Engineer: The target is a CheW-like domain-containing protein from Acidobacteriota: MNELTGDGILIFSLDDEHYAISVKQISSISDSLQVAWLPKSPAWLAGITYFQSEIIPVINLRAIWKKSDSSSPVKSRFIIVESDESMSALQVDKLCEISQITDWEAKSDLIGQVAQASYNQNPLFLIDVRKLVSSLSLL

The starting design is an 83-residue minibinder: GKTLTATATSKNPDGTVLVKFPDGKYALKLDAKQEMAVIIPLDDDDNILSDAYYGEAEKISDTEYKVTAENDDGDELVVTVTL

Folding the sequences together gives this model.
């Protein structure tokens, strides 16, 4: 746990639920990615984008974690993540803050989740990018 | 549908290649294992111009692939790429 979170975590939200990703797994953040839709793509794939001369997938976390699309904000944010020399973009509602959280308990209720903690008296779900991406059928 | 032939101008570690034709620029990514490819039309500043094309990639030789792909509107693009 300290190995993944020791340099800090980025907290983001979908609706009013909070999630964390280690800053070690983040390449960059963007609010301006162009997303190209693919025909016959699975629901977890929002589309693809061309980022830093690479074609990378844009992952629809709402579909993966079975959340309603009707509450999505007008403007999304994107977290560019890297695992095993591959980049992916995570589409999220809001970026909250970078923080140091230490009270993690091992827990795996969500796809990609490895731990859970408390954040402002609500659950905070720690997502391991490697586990999340390896669970998906990619192009 | 269009039939285009191009030589790749660069190859990234993820297998993405940039190809230029007289009528446009495209980013193409081949998945030789699954025999599929995606193609994204780009402007001169690398902005995405339209939805992607997705379809089959056929190996013609050690250095040459034929990609037959279509977009969401059903427009077909046939590209022969030399790596």
């Amino acid at each position: 746990m300290n190995e993944l979170t020791g340099d800090g975590i980025l907290i983001f939200s979908l609706d009013d639920e909070h999630y964390a990703i280690s800053v070690k797994q983040i390449s960059s953040i963007s609010d301006s990615l162009q997303v190209a839709w693919l025909p016959k793509s699975p629901a977890w794939l929002a589309g693809i984008t061309y980022f830093q001369s690479e074609i990378i997938p844009v992952i629809n976390l709402r579909a993966i974690w079975k959340k309603s699309d009707s509450s999505s904000p007008v403007k999304s944010r994107f977290i560019i993540v890297e695992s095993d020399e591959s980049m992916s973009a995570l589409q999220v509602d809001k970026l909250c803050e970078i923080s140091q959280i230490t009270d993690w308990e091992a827990k795996s209720d969500l796809i990609g989740q490895v731990a859970q903690a408390s954040y402002n008296q609500n659950p905070l779900f720690l997502i391991d990018v490697r586990k999340l991406v390896s669970s998906l059928s990619l192009l | 549908g269009k039939t285009l032939t191009a030589t790749a101008t660069s190859k990234n570690p993820d297998g993405t290649v940039l190809v230029k034709f007289p009528d446009g620029k495209y980013a193409l990514k081949l998945d030789a294992k699954q025999e599929m490819a995606v193609i994204i039309p780009l402007d001169d500043d690398d902005n995405i111009l339209s939805d992607a094309y997705y379809g089959e990639a056929e190996k013609i030789s050690d250095t040459e692939y034929k990609v037959t792909a279509e977009n969401d509107d059903g427009d077909e693009l046939v590209v022969t790429v030399t790596l």

Where do they meet?

Analyst: Structures and outcomes here are all computed, with each effect judged by how a structure prediction model scores the interface and nothing measured in a lab. The site spans target strand residues I48, T49, Y50, E54 and I55, and target loop residues Q34, A36, W37, L38, P39 and S53. Binder strands cover its largely hydrophobic middle, and binder loops add hydrogen bonds. Both chains have an I48, so I label target residues as such, and all others are the binder's. Each trial is compared with the template, the best design so far.

Engineer: Trial 1 is L28H+I48V. Strand residue L28 grazes target I55. Loop residue I48 packs against target Q34, A36, T49 and Y50, with a backbone hydrogen bond to target Q34. What happens?

Analyst: The variant is a poorer predicted binder, so the template stays. H28 still grazes target I55, but V48 loses target Y50 and the hydrogen bond, and K29 loses its bond to the target I55 backbone. Either mutation could be responsible.

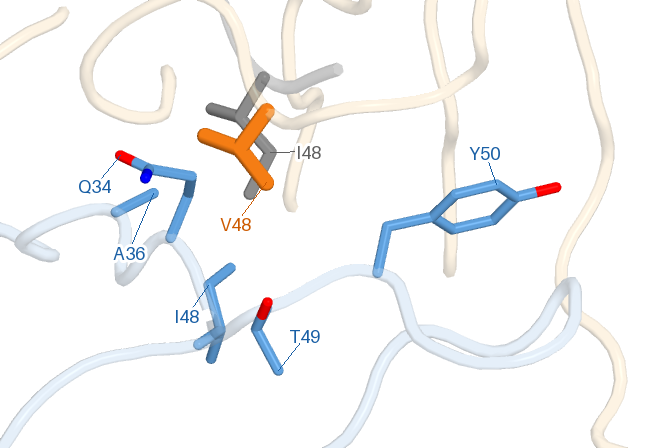
I48V with target Q34, A36, I48, T49 and Y50, the old side chain in gray, the new in orange and target residues in blue. The close-ups each come from a single predicted structure, whose polar contacts are dashed; the text counts only contacts that most of the models share.

Engineer: Trial 2 is N71D, on a strand just within reach of target P39.

Analyst: The two are about level by the score, and the template is kept. D71 is equally peripheral, which may explain why the added charge matters little.

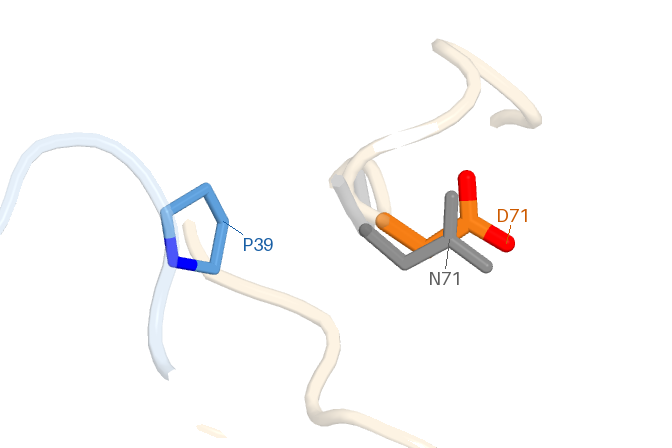
N71D beside target P39.

Engineer: Trial 3 is D31T. This strand aspartate lightly touches target L139. How does threonine fare?

Analyst: It is superior by the score and becomes the template. T31 also only brushes target L139, while V38 loses its packing with target I55, and A52 with target L38. Removing a charge near a leucine may help, but the contacts do not explain the gain.

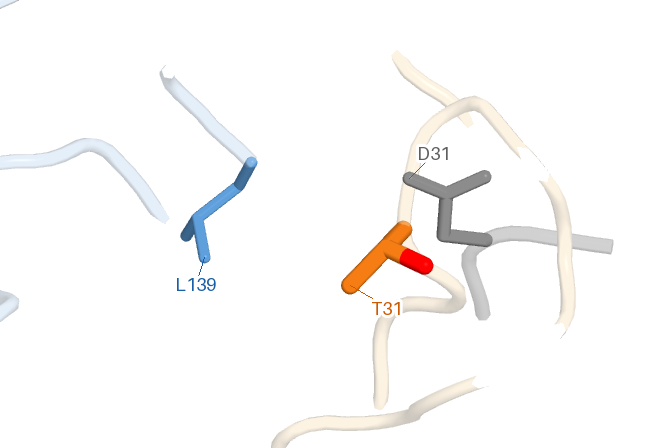
D31T beside target L139.

Engineer: Trial 4 is I48D+E70I. I48 lies against target Q34, A36, T49 and Y50, and strand residue E70 skims target P39.

Analyst: This is expected to be a far weaker binder and is dropped. The model cannot place it reliably. Burying aspartate where isoleucine packed is a plausible cost, though E70I may contribute.

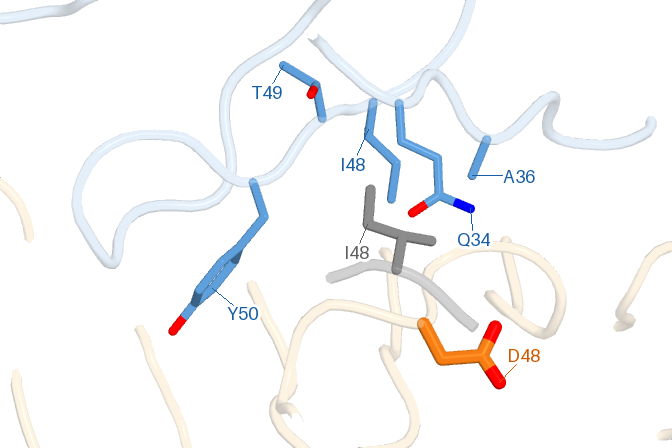
I48D with target Q34, A36, I48, T49 and Y50.

Engineer: What about trial 5, A27P+L42A? These residues sit on neighboring strands and both contact target Y50, with A27 also meeting target I55.

Analyst: It is far inferior by the score, and neither mutation is kept. No dependable complex emerges. Proline lacks the backbone NH used in strand pairing, and alanine removes most of leucine's packing surface, so either could undermine the patch over target Y50.

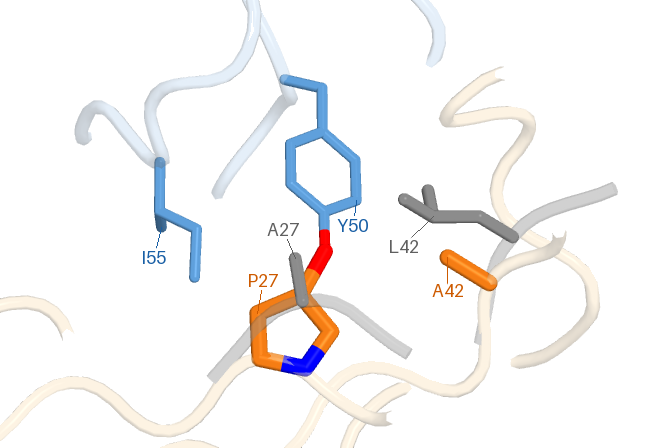
A27P+L42A with target Y50 and I55.

Engineer: Trial 6 is L28Y+L42N. L28 has marginal contact with target I55, and L42 rests against target Y50.

Analyst: The result is a much poorer predicted binder, leaving the template in place. Its position on the target is uncertain. Polar asparagine probably covers the aromatic ring poorly, and the larger tyrosine might also disturb the binder's fold.

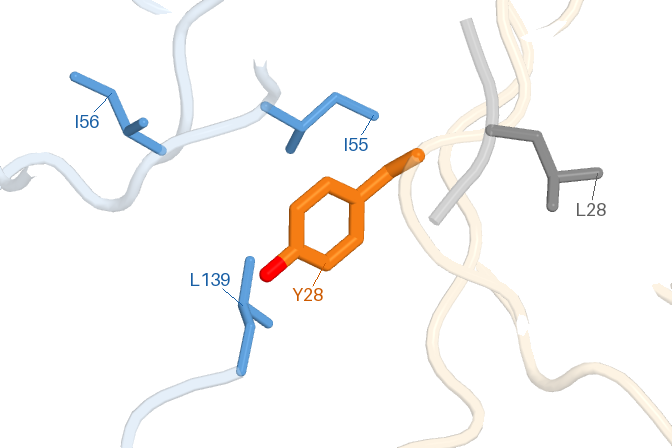
L28Y laid onto the template's pose, with target I55, I56 and L139.

Engineer: Trial 7 is I48R+D51R. I48 holds the patch around target A36, while D51, in the same loop, packs against target W37 and hydrogen-bonds to its backbone.

Analyst: A far weaker binder is expected, so both are discarded. There is no trustworthy arrangement to inspect. Arginine may be too long and charged for position 48, and its side chain cannot accept a hydrogen bond as aspartate can.

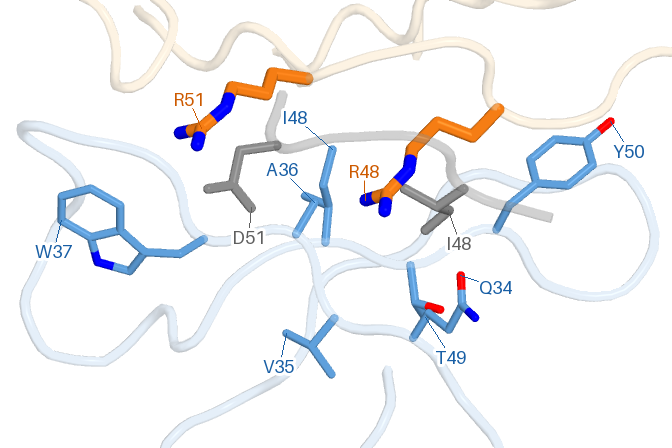
I48R+D51R with target Q34, V35, A36, W37, I48, T49 and Y50.

Engineer: Trial 8 is N12M+D14T, in another loop. N12 touches target S53 and bonds to its backbone, and D14 sits against the like-charged target E54.

Analyst: Predicted binding is about the same, and the template stands. Neither new residue keeps a steady target contact, but T16 gains a hydrogen bond to target E54. That bond and relief from repulsion may offset the lost contacts.

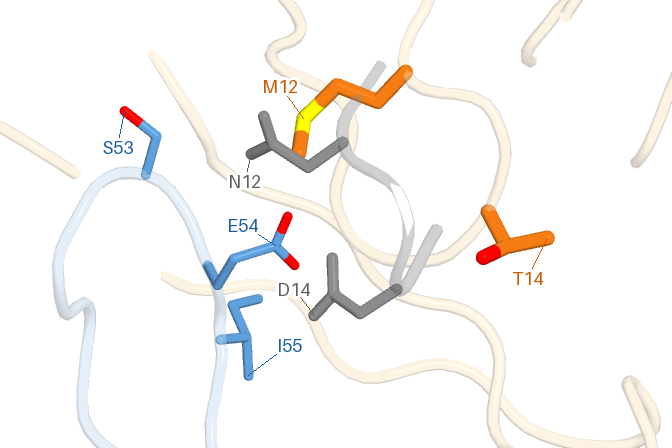
N12M+D14T with target S53, E54 and I55.

Engineer: Trial 9 is A32L+L42V. Loop residue A32 grazes target L139, and L42 covers target Y50. What follows?

Analyst: By the score it is far inferior, and it is set aside. L32 has no stable target contact. V42 still meets target Y50, now joined by I40, and Y54 gains target L139. However, N12 loses target S53, and D14 no longer has its charge near target E54. The shorter valine might shift how the binder sits, but its effect cannot be separated from that of A32L.

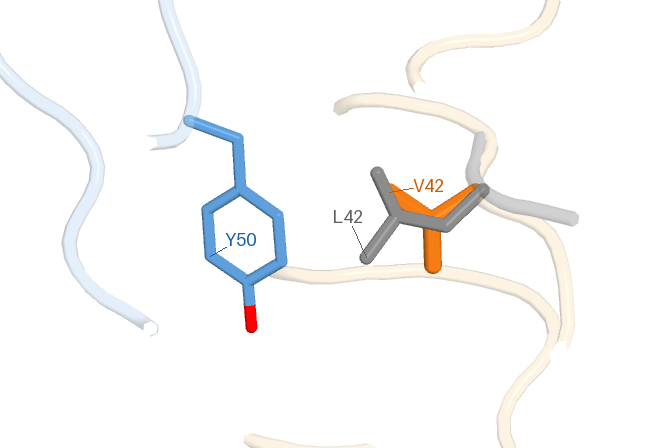
L42V beside target Y50.

Engineer: Trial 10 is P13D, at a loop position with no lasting target contact.

Analyst: It is a comparable predicted binder and is not adopted. D13 makes no lasting contact either, so the interface probably depends little on this side chain.

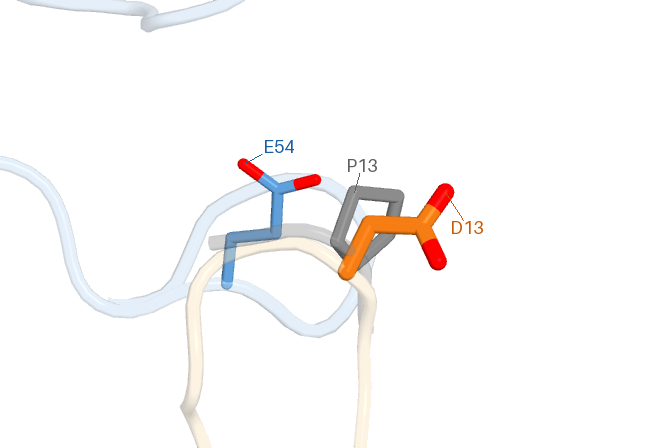
P13D with target E54.

Engineer: Trial 11 is A32S, changing the alanine that skims target L139.

Analyst: The score is essentially unchanged, and so the template keeps alanine. S32 brushes target L138 and L139, suggesting that this edge has room for a small polar group but little use for it.

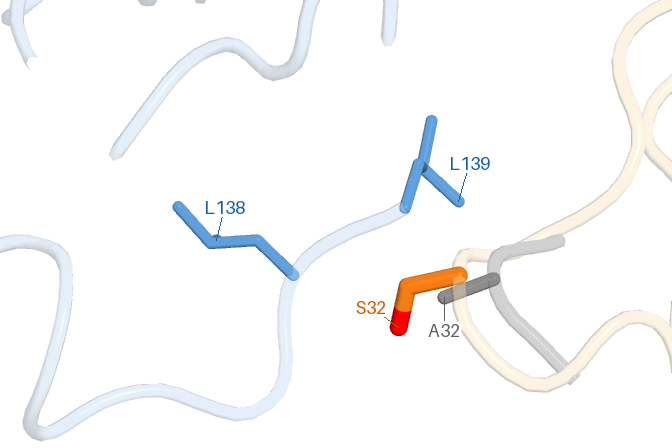
A32S with target L138 and L139.

Engineer: Trial 12 is T16S+I48V. Strand residue T16 packs against target E54 and I55 and bonds to the latter's backbone. I48 contacts target Q34, A36, T49 and Y50.

Analyst: It is expected to bind about as well as the template, which stays. S16 has no steady contact, V48 keeps only its packing with target Q34 and A36, and N12 loses target S53. Meanwhile L18 and V38 gain target I55, I40 gains target T49, and D14's charge is no longer close to target E54. These shifts may compensate. Valine at 48 is therefore tolerated in at least one setting.

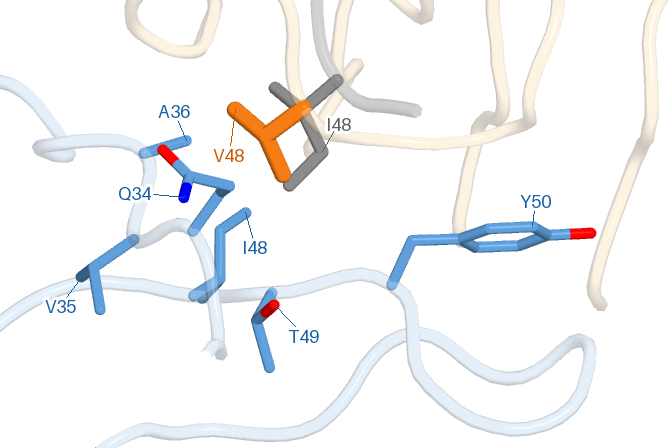
I48V with target Q34, V35, A36, I48, T49 and Y50.

Engineer: Trial 13 is I48V+A52D. I48 has those same contacts, and loop residue A52 touches target I48 and shares a backbone-to-backbone hydrogen bond with target W37.

Analyst: This pair gives a much poorer predicted binder and is rejected. The model finds no convincing placement. Since valine was tolerated alongside T16S, suspicion falls on putting a charge against hydrophobic target I48, although A52D is not tested alone.

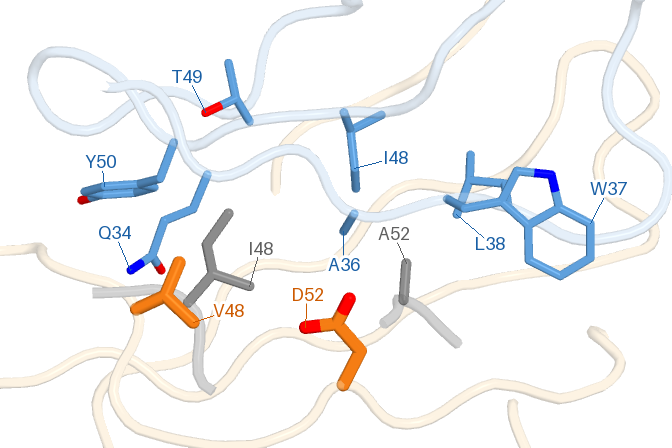
I48V+A52D with target Q34, A36, W37, L38, I48, T49 and Y50.

Engineer: Trial 14 is L28I+I48E. L28 is at the fringe of target I55, and I48 bridges target Q34 and A36 to target T49 and Y50.

Analyst: It is expected to be a much weaker binder, so the template holds. Its contacts cannot be assigned with confidence. Every variant with a charge at 48 has fared this way, suggesting a need for nonpolar packing, though each carries a second mutation.

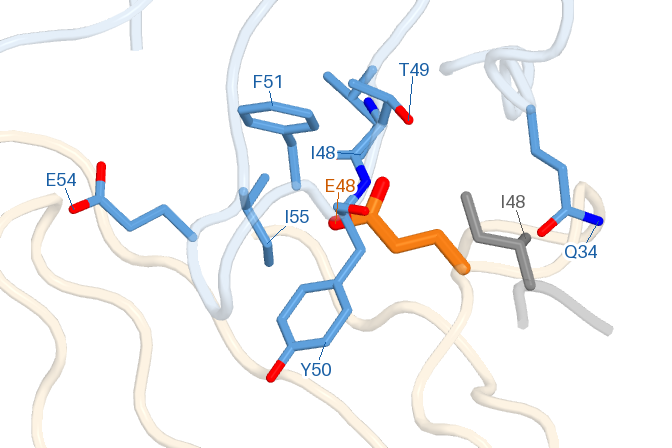
I48E laid onto the template's pose, with target Q34, I48, T49, Y50, F51, E54 and I55.

Engineer: Trial 15 is N12D+I40L. N12 bonds to the backbone of target S53, and strand residue I40 lies against target I48 and I55.

Analyst: This is a better predicted binder, and both mutations join D31T in the template. L40 keeps the same partners, while D12 has no steady contact. D14 leaves target E54, which gains a hydrogen bond from T16. Leucine may fit the two isoleucines better, or the loop change may ease repulsion, and the trial cannot tell these apart.

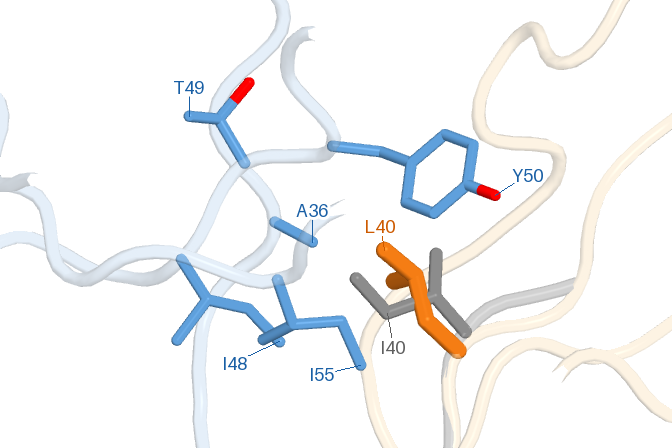
I40L with target A36, I48, T49, Y50 and I55.

Engineer: Trial 16 is L40F+L42N. L40 now covers target I48 and I55, next to L42 on target Y50. How does it compare?

Analyst: It is far inferior by the score, and both leucines stay. No reliable binding geometry is found. Phenylalanine may crowd the center, while asparagine again removes a hydrophobic partner for target Y50.

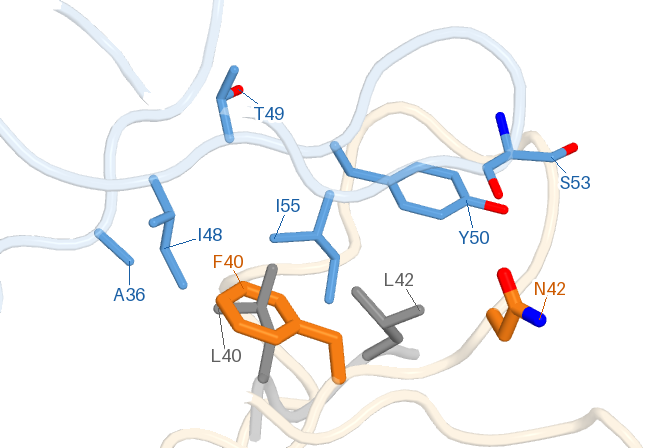
L40F+L42N with target A36, I48, T49, Y50, S53 and I55.

Engineer: Trial 17 is A27D. The alanine sits against target Y50 and I55.

Analyst: That mutation alone makes a far poorer predicted binder, so alanine remains. D27 packs against target Y50 and hydrogen-bonds to it, and L40 reaches that ring too. But position 27 loses target I55, and T16 loses target E54 and its bond to the target I55 backbone. The new bond probably cannot repay the cost of burying a carboxylate and unsettling its neighbors.

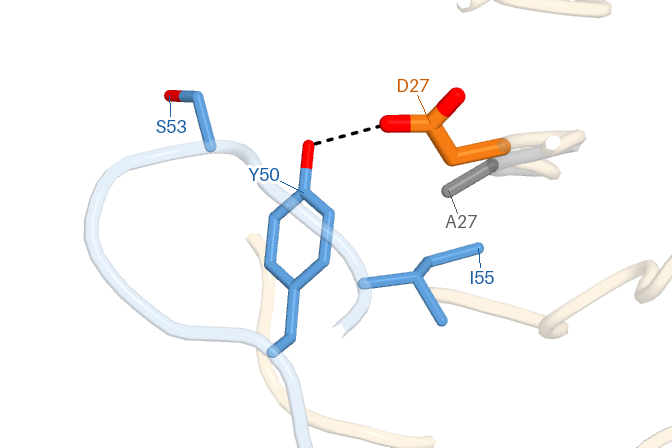
A27D with target Y50, S53 and I55.

Engineer: Trial 18 repeats N71D on the current template, where N71 still grazes target P39.

Analyst: Again the score hardly moves, and the mutation is left out. D71 has the same faint contact, consistent with a position outside the main interface.

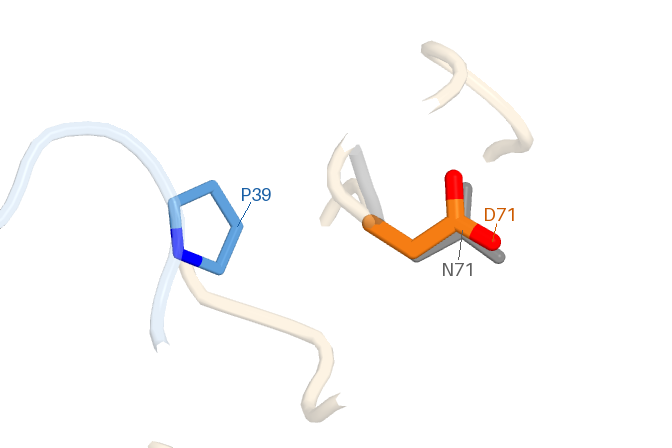
N71D with target P39.

Engineer: Trial 19 is D14N+T31F. In this template D14 has no steady target contact, and T31 packs against target L139.

Analyst: It is expected to be a stronger binder and becomes the template. Neither N14 nor F31 holds a steady contact, and K29 loses its hydrogen bond to the target I55 backbone. The contacts do not account for the improvement. Less negative charge in the loop near target E54 might help, but neither mutation can be credited alone.

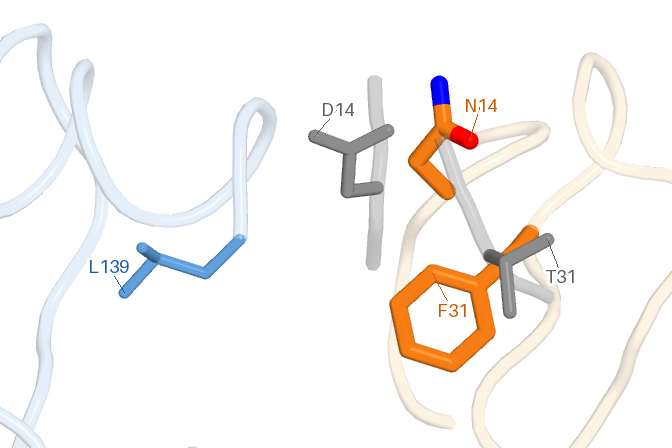
D14N+T31F with target L139.

Engineer: Which design is best overall?

Analyst: The trial 19 design, carrying N12D+D14N+D31F+I40L relative to the start. It is far superior to the starting design by the score, and its interface is predicted with confidence.

Its sequence is: GKTLTATATSKDPNGTVLVKFPDGKYALKLFAKQEMAVILPLDDDDNILSDAYYGEAEKISDTEYKVTAENDDGDELVVTVTL

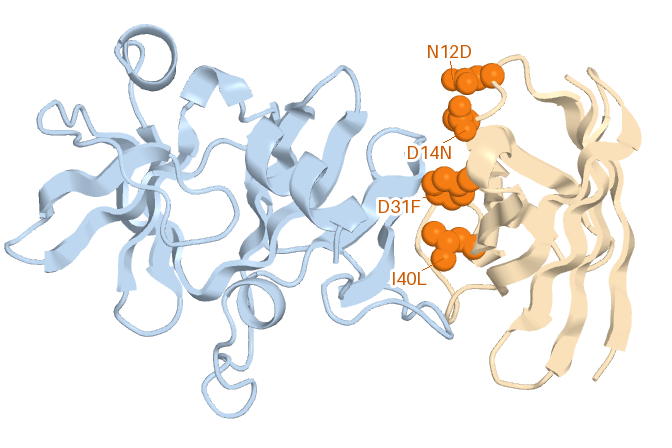
The whole final complex, with the target pale blue, the binder pale orange and side chains that differ from the start as orange spheres.

Engineer: What does this target want from a binder?

Analyst: The predictions favor a hydrophobic strand face over target L38, I48, Y50 and I55. That means a small nonpolar A27, aliphatic V38 and L40, and a full-length leucine at 42. In the adjoining loop they favor a branched nonpolar residue at 48, with isoleucine reaching target Q34, A36, T49 and Y50, and a small uncharged A52.

Hydrogen bonds frame this core, from T16 to target E54 and I55, from the I48 backbone to target Q34, and from D51 and the A52 backbone to target W37. Around them, K29 packs against target I55, D46 against target Y50, Y54 against target L38 and P39, and D72 against target W37. Those positions and V38 are never varied, so their preferences are untested.

The clearest thing to avoid is aspartate at 27. The predictions also disfavor charges at 48 or 52, proline at 27, phenylalanine at 40, arginine at 51, and smaller or polar residues at 42, although that evidence comes from paired mutations, as do the losses with every replacement of L28. At the rim, P13D, A32S and N71D make little difference, while the favored designs have an uncharged residue at 31 and, in the later templates, no acidic side chain pressed against target E54.